User: What is the target, and where does the binder sit?

Expert: The target is the replication termination protein from Bacillales. The modelled site is mostly helical, with adjoining loops, and mixes charged and hydrophobic side chains.

User: The target sequence is: MSEQQSRGFLLKQRAFLKLYLLDIIAKQKGYGSQMLDDLRKEMKEFGYNPTHSEIYKTLHELYKEGIVTREKKIKGEPGVDFQEIVIYQLTDYGVEEAKLFKKQMKVELDRCVGLLNKALHDHYK

The starting binder, a 115-residue nanobody, is: QLQLVESGGGLVQAGGSMRLSCAASRNIDDYSVGWHRQAPGKQRELVAKILGKKTYYADSVKGRFTISRDNTKNTVYLQMNSLKVEDTAVYYCAATRSLFDGPYWGQGTQVTVSS

In silico complex, binder last:
Amino acid sequence: MSEQQSRGFLLKQRAFLKLYLLDIIAKQKGYGSQMLDDLRKEMKEFGYNPTHSEIYKTLHELYKEGIVTREKKIKGEPGVDFQEIVIYQLTDYGVEEAKLFKKQMKVELDRCVGLLNKALHDHYK
Amino acid sequence: QLQLVESGGGLVQAGGSMRLSCAASRNIDDYSVGWHRQAPGKQRELVAKILGKKTYYADSVKGRFTISRDNTKNTVYLQMNSLKVEDTAVYYCAATRSLFDGPYWGQGTQVTVSS
Repeated sequence: MSEQQSRGFLLKQRAFLKLYLLDIIAKQKGYGSQMLDDLRKEMKEFGYNPTHSEIYKTLHELYKEGIVTREKKIKGEPGVDFQEIVIYQLTDYGVEEAKLFKKQMKVELDRCVGLLNKALHDHYK
Repeated sequence: QLQLVESGGGLVQAGGSMRLSCAASRNIDDYSVGWHRQAPGKQRELVAKILGKKTYYADSVKGRFTISRDNTKNTVYLQMNSLKVEDTAVYYCAATRSLFDGPYWGQGTQVTVSS
């Protein structure tokens, strides 16, 4: 019997992060580090605090898979030290991959919500 | 189950051309298909990918390599032109359709570029 990839109980963190990061990158032409802070702030309400390491690892994987480009730029303000920022953009291939991934994620999210709703209906009025 | 078989590898002189084929055991229209390569002692690296009509190429092969597919034959091709000694590697075909369907890998085909 061939080994198959487990779906697990719910959604994997990396897939969840990828969903949000792809959308942010598609809409934004700004600074990559700002995406981290904005994303983490939105998720705090639900008790979810993804680490910077996990978010950067997800971004790095998107880069290695040809989904995004990565460009380092130097930015500075008058009278202040320059800082290095990273800008991400979808490649032409990445646009197509993001569409496919988003479609697949809808199916997976529906499954997860269904599983949680079953528990609520089975054990709570 | 999806099976992938690479062919077309061999020995070629620098500056030459070679076409690799990746034949799939069934329809792959909905798959992202790519070529990776691994030189001795090095990590496997992405060379090119195709999904629908969109393609991606690593910087090291842009302008020299072309990925294409013939869906009527369930086959993906890698046309390699202006080959360099640095292109010497085992080339692997890989296909992925979803979070839970792939990646499937072929067994690889050796490409050796001599000076």

How should I read the comparisons?

Expert: All structures and binding outcomes here come from computation, not measurement. Each candidate edits the template, meaning the best binder so far, and is compared with it. Numbering is sequential along each chain, not by an antibody scheme.

User: Is the candidate with K49A and F100H an improvement over the starting template?

Expert: No, it's predicted to be on par, so the template stays. Binder Ala49 still touches target Tyr93 but loses lysine's salt bridge and backbone hydrogen bond to target Glu65. Binder His100 hydrogen-bonds to target Glu108, where phenylalanine only packs, which may offset the loss.

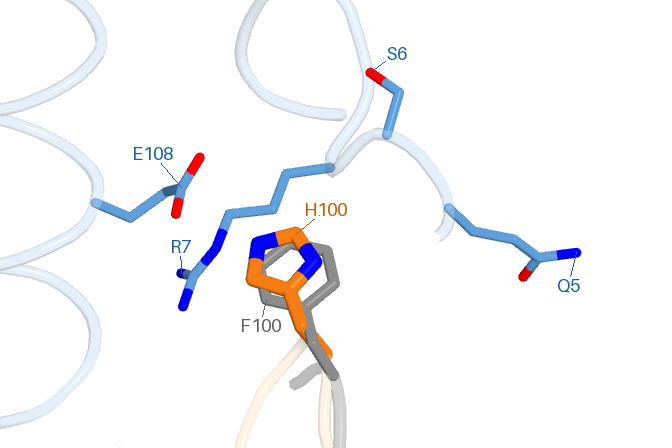
F100H near target Arg7 and Glu108, with the old side chain gray, the new one orange and target residues blue. Throughout, dashed lines are the polar contacts of just the one model drawn; only those that persist from model to model count as bonds in the text.

User: With I28V and G102D, would the binder lose grip?

Expert: No, its grip is predicted to tighten, and this becomes the template. Neither position touches the target steadily, before or after, so the cause is unclear. The pose shifts: binder Leu99 gains a backbone hydrogen bond to target Lys18 and contact with target Ile67, while binder Lys49 loses its salt bridge.

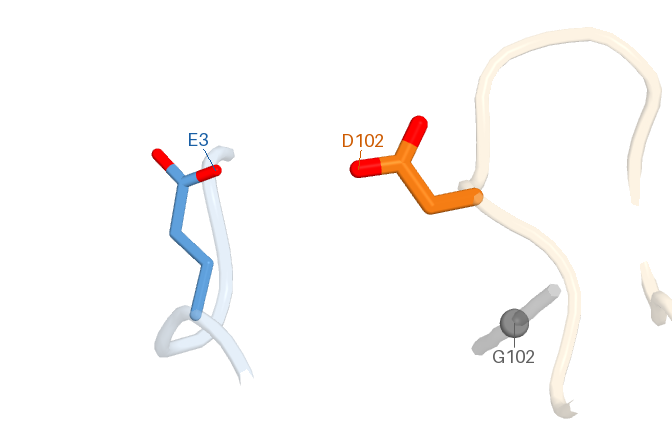
G102D near target Glu3, with the old binder laid onto the new pose.

User: Does the candidate with K49N, L99E and D102S bind less well than the template?

Expert: Yes, far less well in the prediction, and no reliable pose emerges. In the template, binder Leu99 rests against target Ile67, Glu97 and Phe101. A negative charge plausibly suits that greasy, partly acidic spot poorly, though the other edits may contribute.

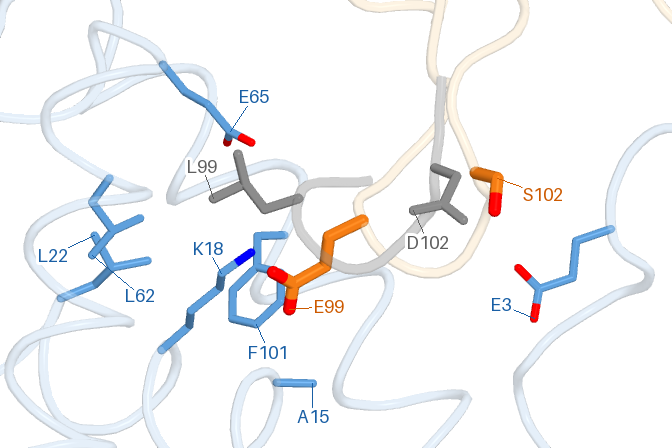
L99E and D102S laid onto the template's pose, with target Glu3, Lys18, Glu65 and Phe101.

User: Do D30F and K49E hurt or help binding?

Expert: They're predicted to hurt badly, leaving the pose uncertain. Binder Asp30 only grazes target Leu100, whereas binder Lys49 hydrogen-bonds to the backbone of target Glu65. Reversing the charge beside that glutamate may cause repulsion.

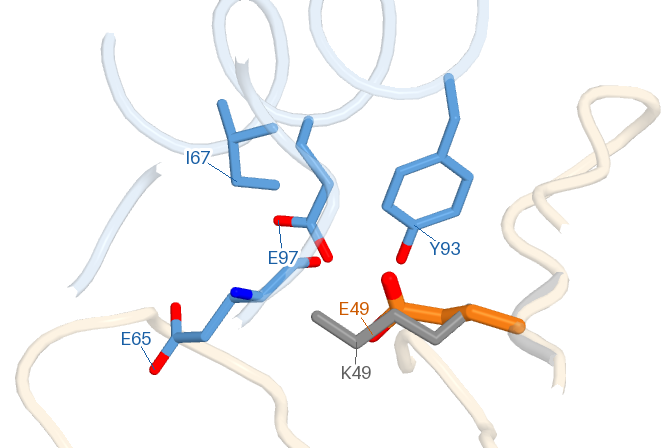
K49E laid onto the template's pose, near target Glu65, Tyr93 and Glu97.

User: Would L51Q, S98T and L99H make the binder better?

Expert: Probably not; it looks far worse, with no dependable pose. Binder Leu51 lies against target Tyr93, Glu96, Glu97 and Leu100, and binder Ser98 hydrogen-bonds to target Gln104. Making both binder leucines polar probably sacrifices hydrophobic packing, but the edits can't be separated.

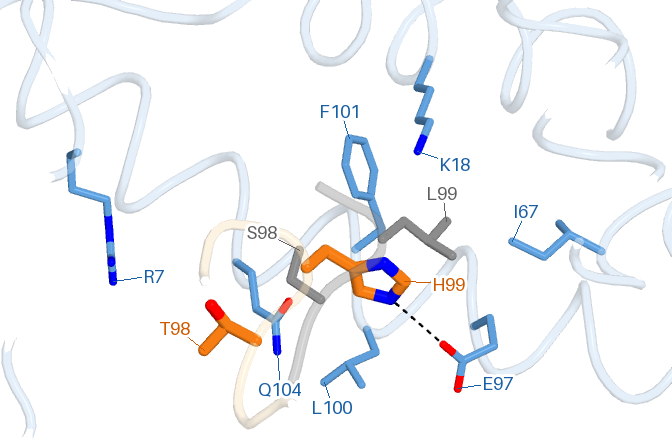
L99H and S98T with target Ile67, Glu97, Phe101 and Gln104.

User: Is binding lost with Y56G and F100I?

Expert: Yes, predicted binding declines. Binder Tyr56 covers target Gly66 and Tyr93, while glycine hardly reaches the latter. Binder Ile100 keeps target Phe101 but trades target Arg7 and Ala15 for Gln104, Met105 and Glu108. Losing either aromatic ring could be responsible.

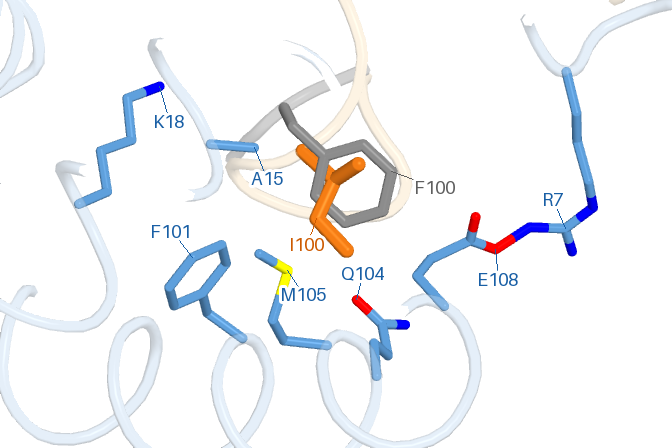
F100I with target Arg7, Ala15, Phe101 and Met105.

User: Is the candidate with S32L, K49V and T55M an improvement over the template?

Expert: No, it's a large predicted step backward, without a trustworthy pose. Binder Ser32 hydrogen-bonds to target Tyr93 and Glu97, and binder Lys49 to target Glu65. Hydrophobic side chains can't make those bonds, a possible explanation. Binder Thr55 only brushes the target.

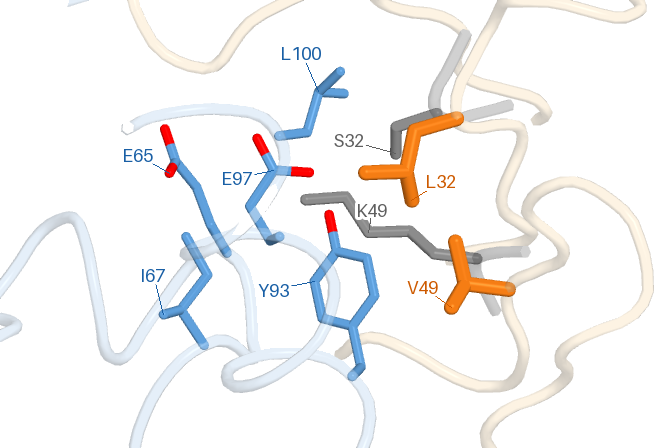
S32L and K49V with target Glu65, Tyr93 and Glu97.

User: With F100L and D101F, would the binder lose grip?

Expert: No, its grip is expected to tighten, and both edits enter the template. Binder Leu100 keeps target Phe101 and exchanges target Arg7 and Ala15 for Glu108. Binder Phe101 lies against target Arg7, replacing aspartate's salt bridge, and binder Lys49 regains its bridge to target Glu65. A ring can sit well against arginine's flat end, though neither edit is tested alone.

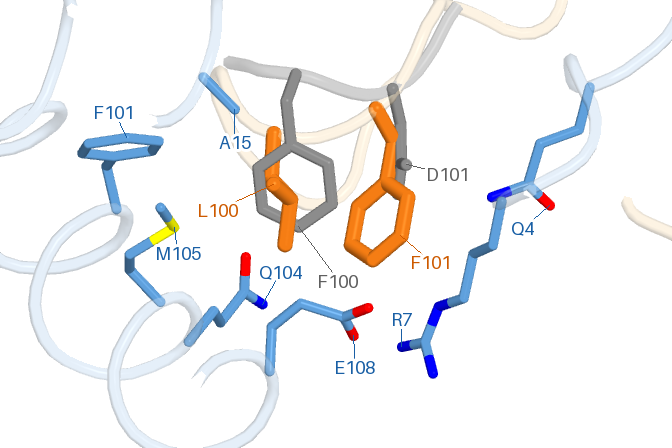
F100L and D101F with target Arg7, Phe101 and Glu108.

User: Does the candidate with R97Y, F101V and Y104T bind less well?

Expert: Yes, less well, as modelled. Binder Tyr97 keeps the backbone hydrogen bond to target Gln104 and adds packing there. However, binder Val101 loses target Arg7, perhaps being too short, and binder Thr104 loses a faint touch on target Gln4. Binder Leu99 also drops its bond to target Lys18.

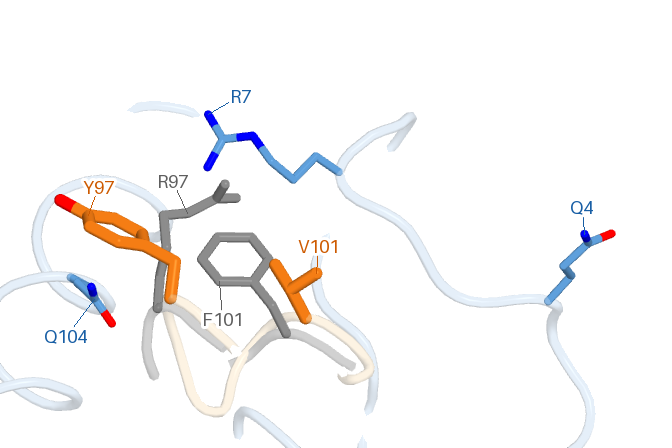
R97Y and F101V with target Gln4, Arg7 and Gln104.

User: Do L51Y and R97T hurt or help?

Expert: They hurt predicted binding greatly. Binder Thr97 preserves the backbone bond to target Gln104. Binder Tyr51 keeps target Tyr93, Glu96 and Leu100 but loses Glu97. The ring may fit less well than leucine, although the contact changes seem small for such a drop.

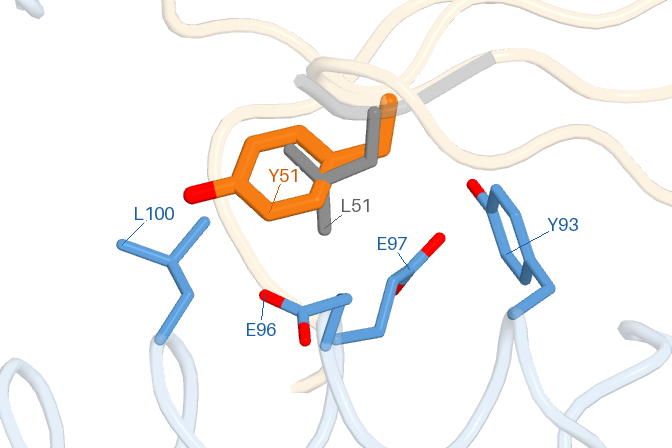
L51Y with target Tyr93, Glu96, Glu97 and Leu100.

User: Would D30G, Y56F and T96Q make the binder better?

Expert: Probably, yes, and all three carry forward. Binder Phe56 covers target Gly66 and Tyr93 as tyrosine does, suggesting the hydroxyl is dispensable. Binder position 30 still only grazes target Leu100, and binder position 96 still has no steady contact, so the contacts don't explain the gain.

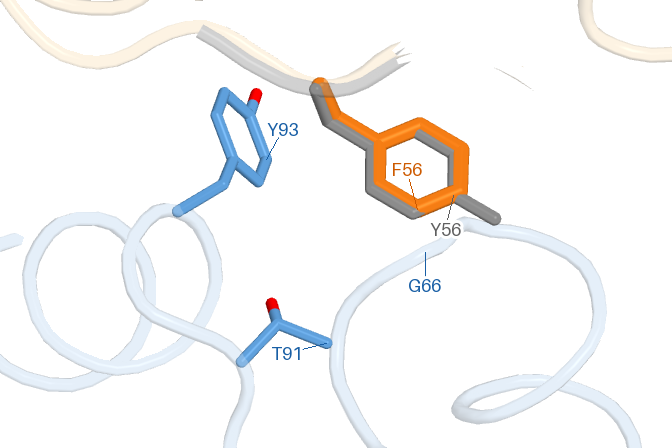
Y56F with target Gly66, Thr91 and Tyr93.

User: Is binding lost with R26H, G30L and K54L?

Expert: Yes, computed binding declines, despite new polar contacts elsewhere. Binder His26 loses arginine's light touch on the target's first residues, including Glu3. Binder Leu54 still meets target Tyr93 and Glu96, and binder Leu30 stays peripheral. Removing positive charges near target glutamates may be the cost.

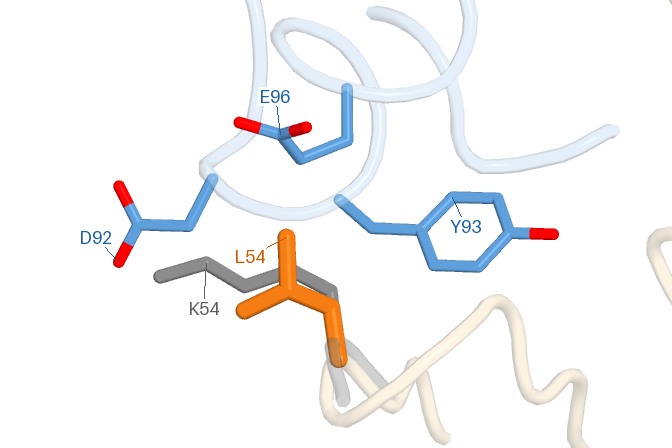
K54L with target Asp92, Tyr93 and Glu96.

User: Is the candidate with Y31W, G52K and L100F an improvement over the template?

Expert: Yes, a predicted improvement, and it becomes the template. Binder Phe100 keeps leucine's contacts with target Phe101, Gln104, Met105 and Glu108 and adds target Leu11 and Ala15, plausibly filling a hydrophobic patch better. Binder Lys52 newly brushes target Glu96, which could also help, while binder position 31 remains without steady contact.

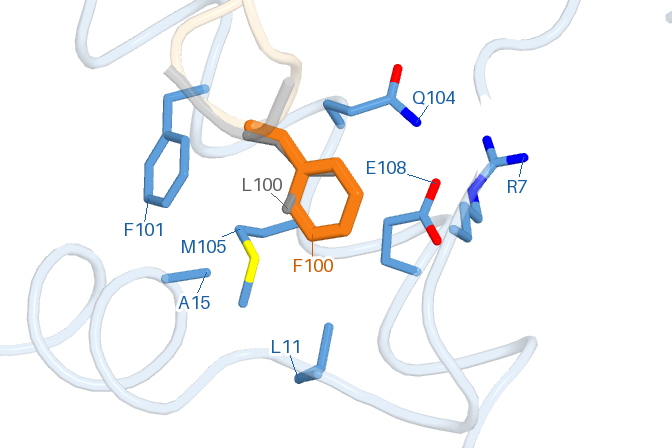
L100F with target Leu11, Ala15, Phe101 and Met105.

User: With I50F and F100L, would the binder lose grip?

Expert: Yes, its modelled grip loosens. Binder Leu100 gives up target Leu11, Ala15 and Met105, and binder Phe50 loses a faint touch on target Tyr93. Binder Leu46 and Lys49 also lose interactions with target Glu65. Leucine at binder position 100 appears in an earlier improvement, so context or I50F may matter.

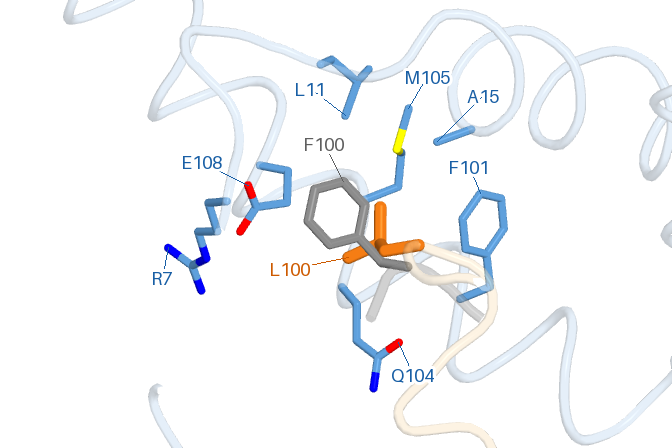
F100L with target Leu11, Ala15, Phe101 and Met105.

User: Does the candidate with L51Y and F101H bind less well than the template?

Expert: Yes, it's predicted to bind far less well. Binder Tyr51 touches the same residues as leucine, so any misfit isn't evident from contacts. Binder His101 keeps target Gln104 but loses Gln5 and Arg7, and binder Asp102 and Tyr104 also release target Gln5. Either edit could drive the drop.

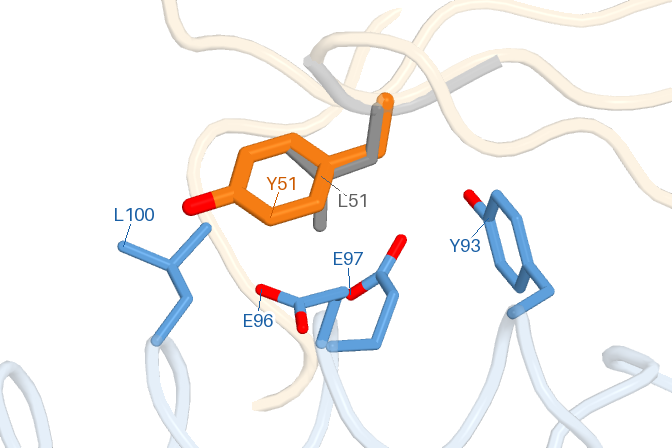
L51Y with target Tyr93, Glu96, Glu97 and Leu100.

User: Do S32D, K54R and Y104N hurt or help?

Expert: They hurt, according to the prediction. Binder Asp32 keeps serine's hydrogen bond to target Tyr93 but puts a negative charge beside target Glu97, probably an unfavorable pairing. Binder Asn104 loses tyrosine's contact with target Gln5, while binder Arg54 keeps target Glu96 and adds Tyr93.

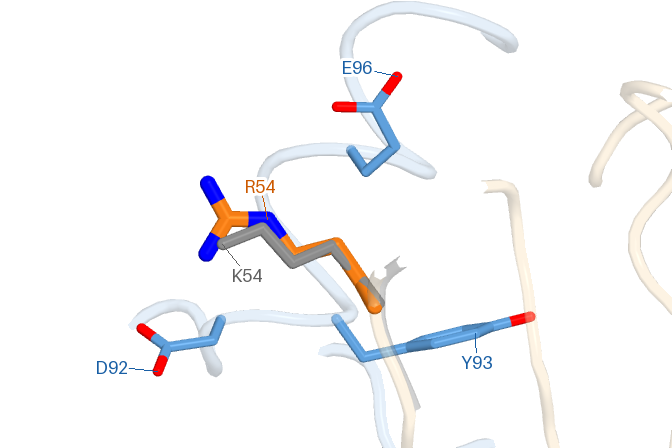
K54R with target Asp92, Tyr93 and Glu96.

User: Which design comes out best?

Expert: The template that takes in Y31W, G52K and L100F: QLQLVESGGGLVQAGGSMRLSCAASRNVDGWSVGWHRQAPGKQRELVAKILKKKTFYADSVKGRFTISRDNTKNTVYLQMNSLKVEDTAVYYCAAQRSLFFDPYWGQGTQVTVSS

Relative to the start, it carries I28V, D30G, Y31W, G52K, Y56F, T96Q, D101F and G102D, with binder Phe100 restored. Its predicted binding is far better, with moderate confidence in the modelled interface.

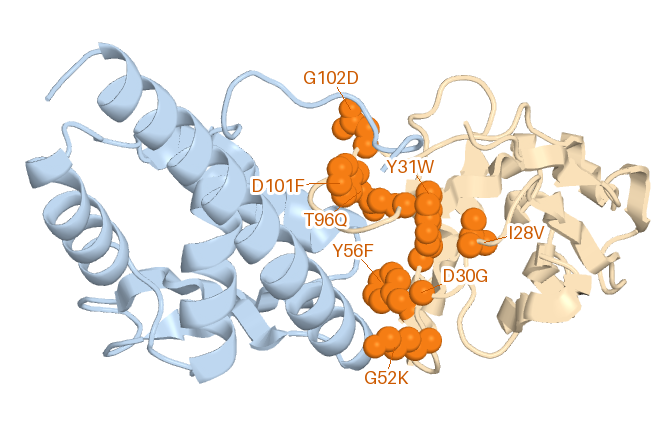
The final complex, with the target pale blue, the binder pale orange and side chains that differ from the start as orange spheres.

User: What does this target want from a binder?

Expert: Every candidate combines edits, so single-position preferences are inferences. In CDR3, the predictions favor a hydrophobic run: binder Leu99 against target Ile67 and Phe101, binder Phe100 reaching target Leu11, Ala15 and Met105, and binder Phe101 against target Gln5 and Arg7.

Around target Tyr93, they favor the binder's small hydrogen-bonding Ser32, aliphatic Leu51 and an aromatic ring at 56. Positive binder residues appear to suit the nearby acids: Arg26 by target Glu3, Lys49 by target Glu65 and Lys54 by target Glu96, although one candidate tolerates alanine at 49.

On the binder, the predictions argue against acids at 32, 49 or 99, polar replacements for Leu51 or Leu99, tyrosine at 51, and giving up the ring at 56 or the phenylalanine at 101.